User: A loop cysteine marks this site on a GST N-terminal domain-containing protein from Pleomorphomonas.

Target: MSLISENPVLFVKHGCPFCLKVRLYLLEAGLIDTVTLRESRSPEEEDAMKAELSPHLAKVSYPTLRLGDTYMTESDDIIAHFVKEGGPAPAQLPTFQAYVDGPFKQLLALYKENAELKQGA

Starting minibinder: MKEEEEEREEEKRAKREILEELFEYAEELAEEILEQREKKGQKPSKKVEKFIKKLRELLKYLEELAE

The two are predicted to dock like this:
Amino acid sequence: MSLISENPVLFVKHGCPFCLKVRLYLLEAGLIDTVTLRESRSPEEEDAMKAELSPHLAKVSYPTLRLGDTYMTESDDIIAHFVKEGGPAPAQLPTFQAYVDGPFKQLLALYKENAELKQGA
Amino acid sequence: MKEEEEEREEEKRAKREILEELFEYAEELAEEILEQREKKGQKPSKKVEKFIKKLRELLKYLEELAE
């Protein structure tokens, strides 16, 4: 287990399915309190988050995990990081698996449909 | 003994709250899709109905765990 002097920071967007995937993993794994959560809920928070992330990422995206001076993107890579540090395997987490195998996949399809409908307007 | 039960119940409620956030977002998205399809004269989406049904099933599952 890696205990750092400062908590990792998880940058999330409210309602984002990939962000919820990581949040659910951390909660069910018992790790949610080891992470500082930053969520974009106001224009000021959004500006601050973008200002911090844009120098370190080719493209600002969510979720992003800050580990000291490094930044990690991609929800599955972030989860894999916590597994490597001693967290439980995602396959052992029934609520997480129910989310990923069910509504998460369908929500991604709905995101695609909505985007296509707006593009064809 | 009671302290451990309270921690388990609190975790279950926290899981439910996270998934309820997803449910709220999904309802908003479904409403957008229905509006866009109506503007184009298209029929309601069966994919949206199926998705909402599956979300309700997952939410009921979490409510049973919290109780």

How are its mutants judged?

Model: Each is compared with the working design, the best so far. The interfaces are computer models, and their scores give predicted effects on binding, not measurements. Substituted residues are always the binder's, and their contact partners the target's.

User: What about arginine in place of Ile18 and methionine in place of Leu62?

Model: They sit in the first and second helices, with contacts unknown because the start has no reliable placement. The mutant is inferior by the score and also unplaced, leaving no structural explanation.

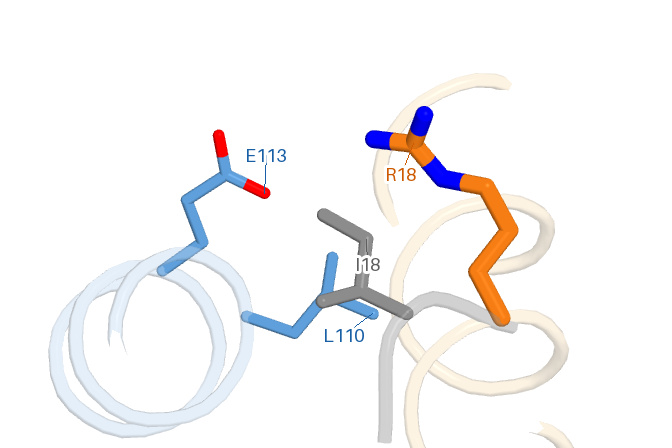
Arginine (orange) in place of Ile18 (gray, overlaid), with target Leu110 and Glu113 (blue). In every panel, a dashed line is a polar contact in that particular model; the description keeps to bonds found in a majority of the models.

User: Serine in place of Glu11 and aspartate in place of Phe51?

Model: Again each helix changes, with original contacts unknown. Predicted binding is about the same, and the placement remains uncertain.

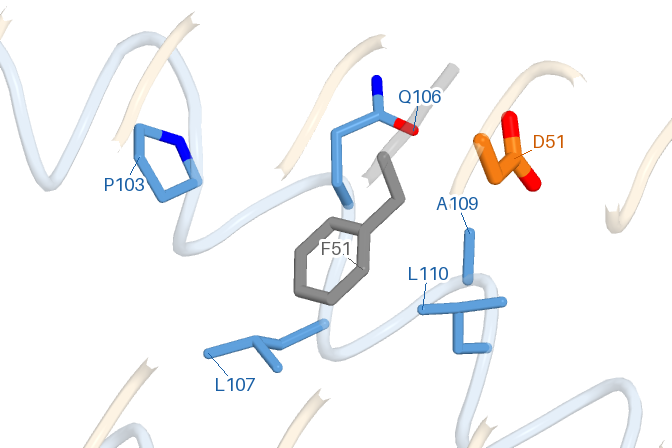
Aspartate in place of Phe51, with target Pro103 and Leu107.

User: Leucine in place of both Lys47 and Tyr61?

Model: Neither second-helix residue has known partners. This mutant is superior by the score and becomes the working design. It now docks convincingly: Leu47 meets Ala109, Leu110 and Glu113, while Leu61 grazes Pro94 and Ala98. Nonpolar packing may anchor it, though neither substitution is isolated.

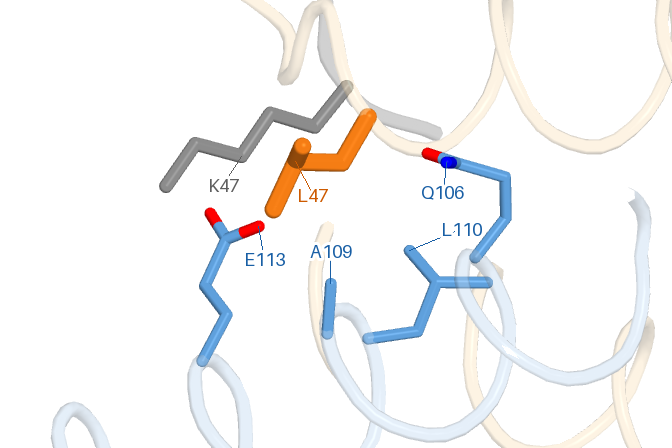
Leucine in place of Lys47, with target Ala109, Leu110 and Glu113.

User: Alanine in place of Tyr25, valine in place of Ile33 and arginine in place of Lys54?

Model: Tyr25 touches Leu107, Ile33 lies against Leu110 and Leu117, and Lys54 meets Pro103. The mutant is predicted to bind more weakly. It lacks a dependable pose, perhaps because smaller side chains leave gaps.

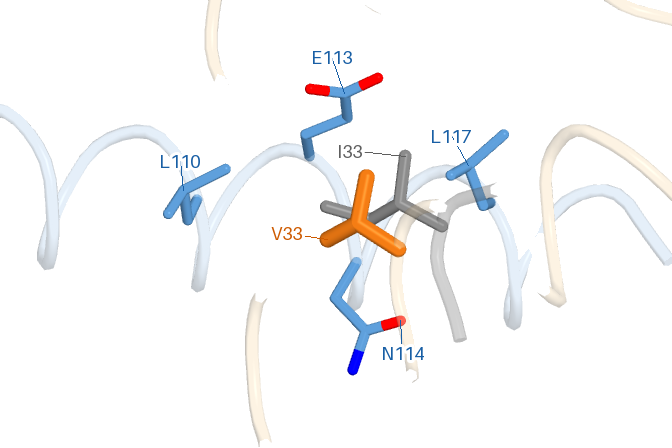
Valine in place of Ile33, with target Leu110 and Leu117.

User: Lysine in place of Glu21 and tyrosine in place of Leu22?

Model: In the first helix, Glu21 hydrogen-bonds to His14 and forms a salt bridge with Arg23, while Leu22 touches Leu20 and Tyr99. The result is far inferior by the score. Docking becomes uncertain, plausibly through charge reversal and crowding.

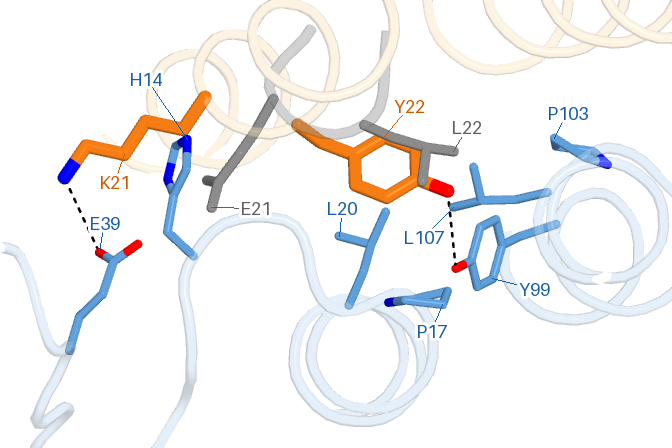
Lysine and tyrosine in place of Glu21 and Leu22, with target His14, Leu20 and Tyr99.

User: Glutamine in place of Lys40 and alanine in place of Lys50?

Model: Lys40 hydrogen-bonds to the Leu117 backbone, and Lys50 rests on Gln106. This pair is predicted to bind more weakly. No clear pose emerges, possibly for want of that bond.

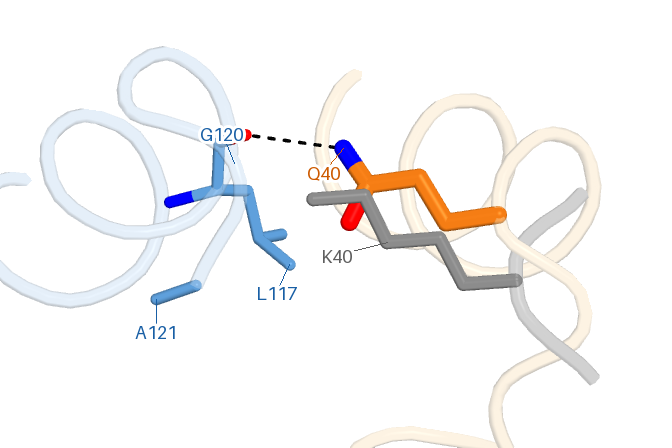
Glutamine in place of Lys40, with target Leu117 and Gly120.

User: Aspartate in place of Glu21 and leucine in place of Glu32?

Model: These glutamates pair with Arg23 and Lys118, respectively. By the score, the mutant is inferior. Its placement is doubtful; shortening one acid and removing the other may disrupt those pairings.

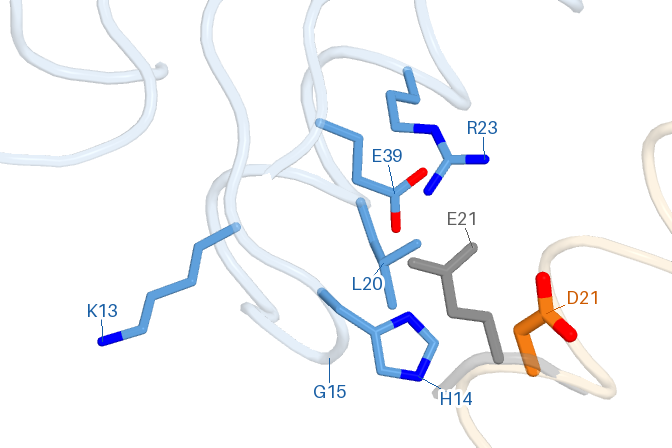
Aspartate in place of Glu21, with target His14 and Arg23.

User: Valine in place of Leu61?

Model: Leu61 only brushes Pro94 and Ala98. The mutant is predicted to bind more weakly. Valine keeps no consistent contact, probably lacking the reach.

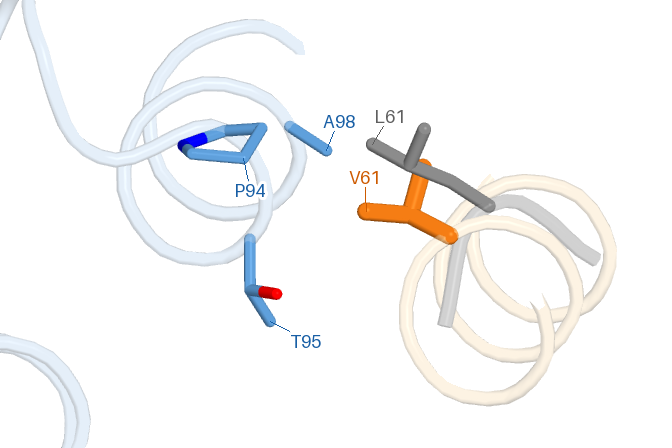
Valine in place of Leu61, with target Pro94 and Ala98.

User: Isoleucine in place of Arg37, tryptophan in place of Lys54 and serine in place of Leu65?

Model: Arg37 forms a salt bridge with Glu113, Lys54 meets Gly102 and Pro103, and loop residue Leu65 touches Pro94. The combination is far inferior by the score. It cannot be placed reliably; lost charge pairing, added bulk or lost packing could each contribute.

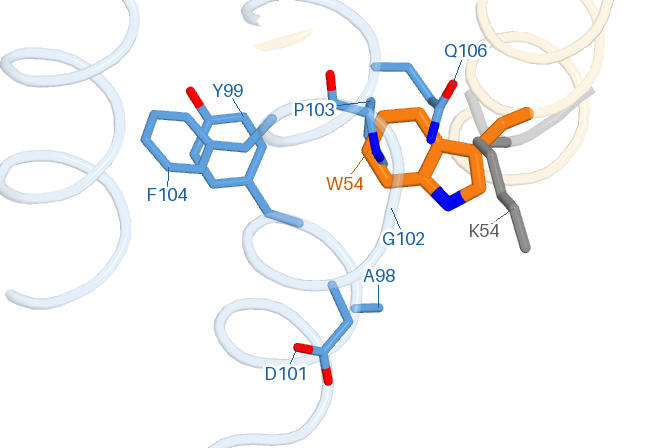
Tryptophan in place of Lys54, overlaid on the earlier pose, with target Gly102 and Pro103.

User: Isoleucine in place of Leu29?

Model: Leu29, in the first helix, sits against Leu110, Tyr111 and Asn114. The mutant is predicted to bind far more tightly and becomes the working design. Isoleucine keeps those partners, so its branching may simply fit better. Distant contacts also shift, with binder Ala14 moving from Leu27 to Ile32.

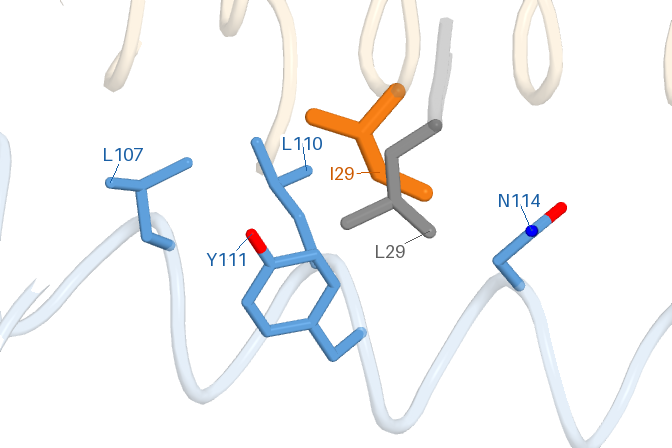
Isoleucine in place of Leu29, with target Leu110, Tyr111 and Asn114.

User: Methionine in place of Leu22 and asparagine in place of Glu32?

Model: Leu22 touches Leu20 and Tyr99, and Glu32 pairs with Lys118. This mutant is far inferior by the score. Its pose is unresolved, perhaps reflecting poorer nonpolar fit or lost charge.

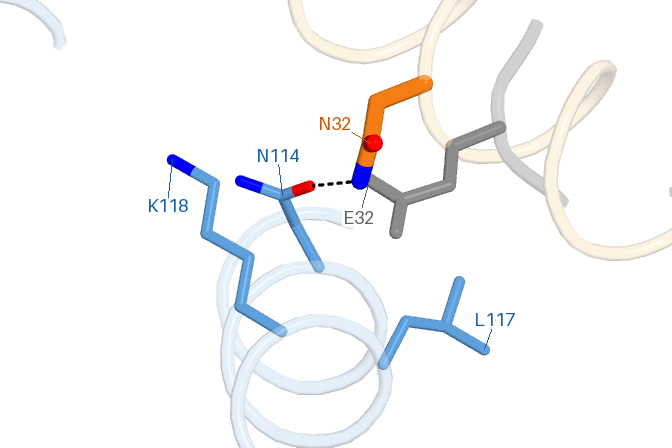
Asparagine in place of Glu32, with target Asn114 and Lys118.

User: Alanine in place of Leu22, arginine in place of Tyr25 and threonine in place of Lys40?

Model: Leu22 meets Leu20 and Tyr99, Tyr25 hydrogen-bonds to the Gly15 backbone, and Lys40 touches Leu117. The mutant is predicted to bind more weakly. In a shifted pose, Arg25 hydrogen-bonds to Tyr111, but Ala22 hardly reaches its neighbors and Thr40 has no stable partner. Lost packing probably outweighs the new bond.

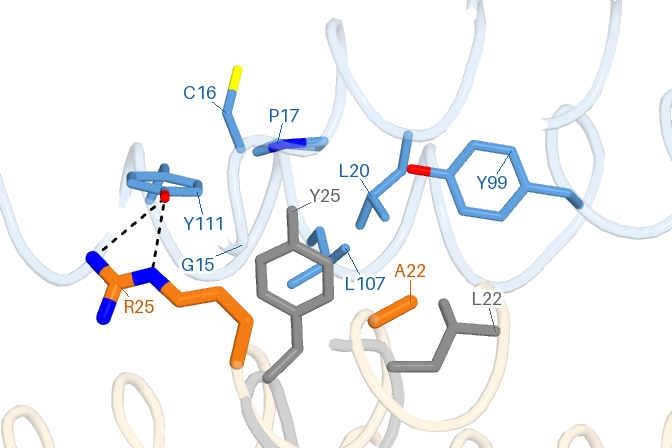
Alanine and arginine in place of Leu22 and Tyr25, with target Leu20 and Tyr111.

User: Histidine in place of Lys50 and valine in place of Leu65?

Model: Lys50 touches Gln106, and Leu65 now lies against Leu27, Glu28 and Thr95. By the score, this is far inferior. Histidine retains Gln106 while valine disengages, suggesting that leucine's length matters.

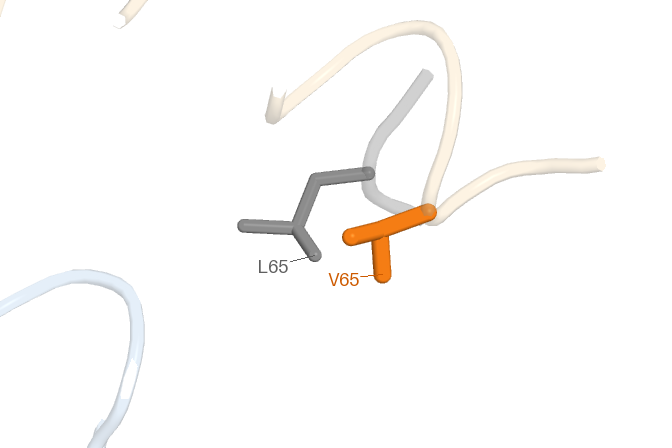
Valine in place of Leu65, with the old binder overlaid and no target residue close enough to draw.

User: Arginine in place of Leu22?

Model: Leucine contacts Leu20 and Tyr99. The mutant is predicted to bind far more weakly. No trustworthy pose remains, probably because this nonpolar patch accommodates a long, charged side chain poorly.

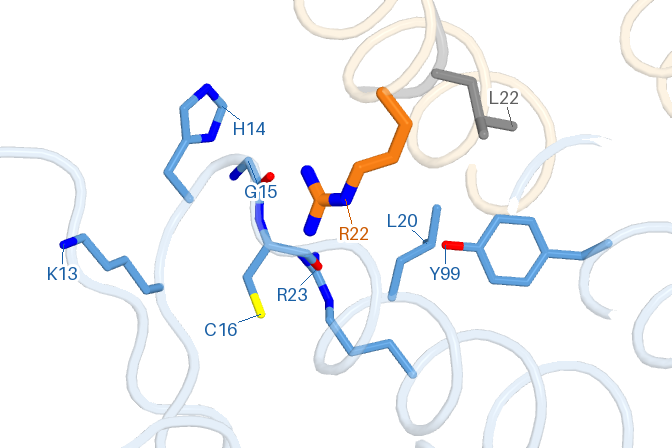
Arginine in place of Leu22, with target Leu20, Arg23 and Tyr99.

User: Methionine in place of Tyr25, glutamine in place of Glu32 and histidine in place of Ser45?

Model: Tyr25 bonds to Gly15, Glu32 to Lys118, and loop residue Ser45 to Glu113. The trio is far inferior by the score. Met25 touches Gly15 without bonding, Gln32 trades its salt bridge for hydrogen bonds, and His45 still bonds to Glu113. These modest changes hardly explain so large a drop.

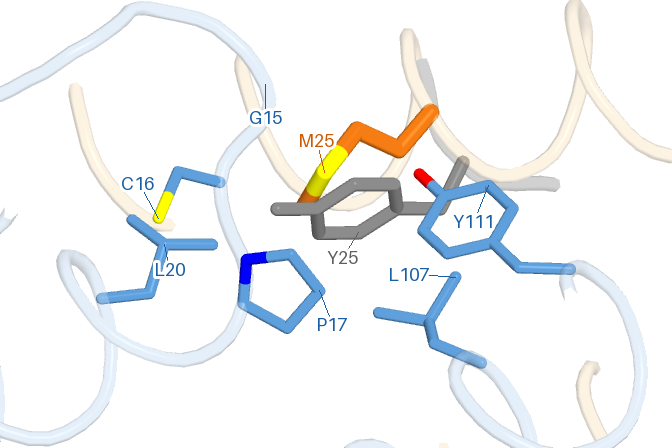
Methionine in place of Tyr25, with target Gly15, Pro17 and Leu107.

User: Isoleucine in place of Tyr25 and arginine in place of Lys54?

Model: Tyr25 covers Gly15, Pro17 and Leu107, while Lys54 meets Gly102 and Pro103. The mutant is superior by the score, and both substitutions carry forward. Ile25 keeps Gly15 and Leu107, and Arg54 adds Gln106. Either may improve the fit, though this arginine also appears in an earlier, inferior mutant.

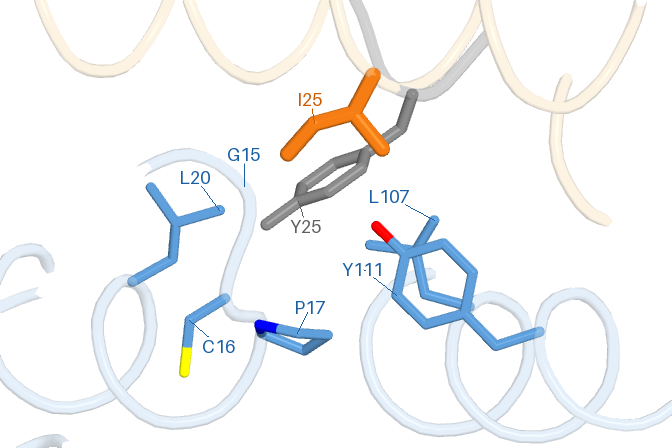
Isoleucine in place of Tyr25, with target Gly15 and Leu107.

User: Valine in place of Glu7, arginine in place of Gln36 and alanine in place of Lys50?

Model: Glu7 sits against similarly charged Asp33, Gln36 touches Leu117, and Lys50 touches Gln106. Predicted to bind more tightly, this becomes the working design. Val7 keeps Asp33, Arg36 hydrogen-bonds to Asn114, and the Ala50 backbone bonds to Gln106. Relieved repulsion and new bonds may outweigh two costs: Arg36 nears positive Lys118, and binder Glu32 loses its salt bridge.

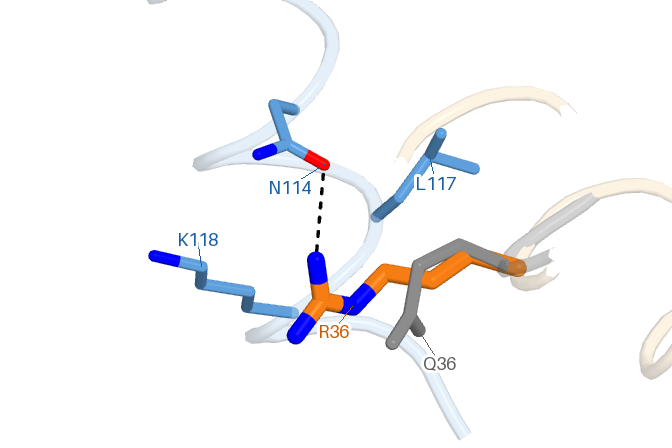
Arginine in place of Gln36, with target Asn114, Leu117 and Lys118.

User: Arginine in place of Lys15?

Model: Lys15, in the first helix, leans on Leu27. The score is essentially unchanged, so lysine stays. Arginine makes the same contact, presumably through its similar hydrocarbon stem.

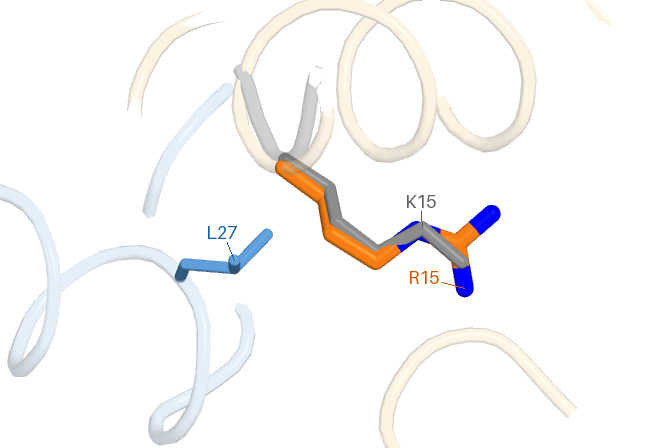
Arginine in place of Lys15, with target Leu27.

User: Which design is best overall, and what does this target want?

Model: The last working design is far superior to the start by the score: MKEEEEVREEEKRAKREILEELFEIAEEIAEEILERREKKGQKPSKLVEAFIKRLRELLKLLEELAE

It carries Val7, Ile25, Ile29, Arg36, Leu47, Ala50, Arg54 and Leu61.

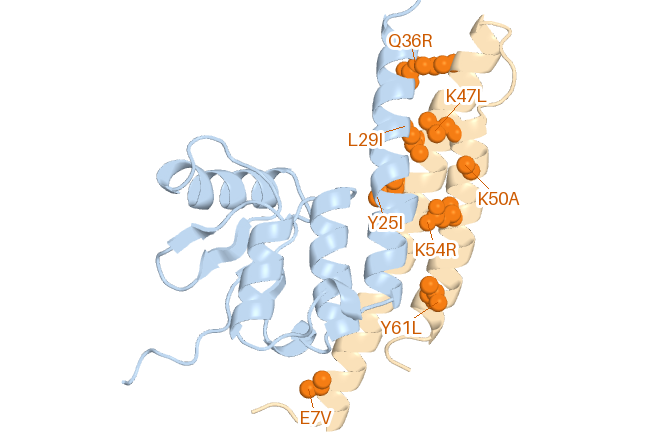
The final complex, with the target pale blue, the binder pale orange and substituted side chains as orange spheres.

The predictions favor a closely fitted nonpolar face. On the binder's first helix, Leu22 meets Leu20, Ile25 meets Leu107, and Ile29 and Ile33 meet Leu110, with Ile29 the only individually isolated gain. Farther along, Leu47 and Phe51 also cover Leu110, and leucines at 61 and 65 reach Thr95.

Around that face, they favor long polar side chains: binder Glu21 opposite Arg23, Glu32 and Arg36 at Asn114, and Arg37 opposite Glu113. They disfavor arginine at binder position 22 and valine at 61. Shortening residues 22, 33, 40 or 65, or replacing Glu21 or Glu32, also looks unfavorable, though that evidence comes only from combined substitutions.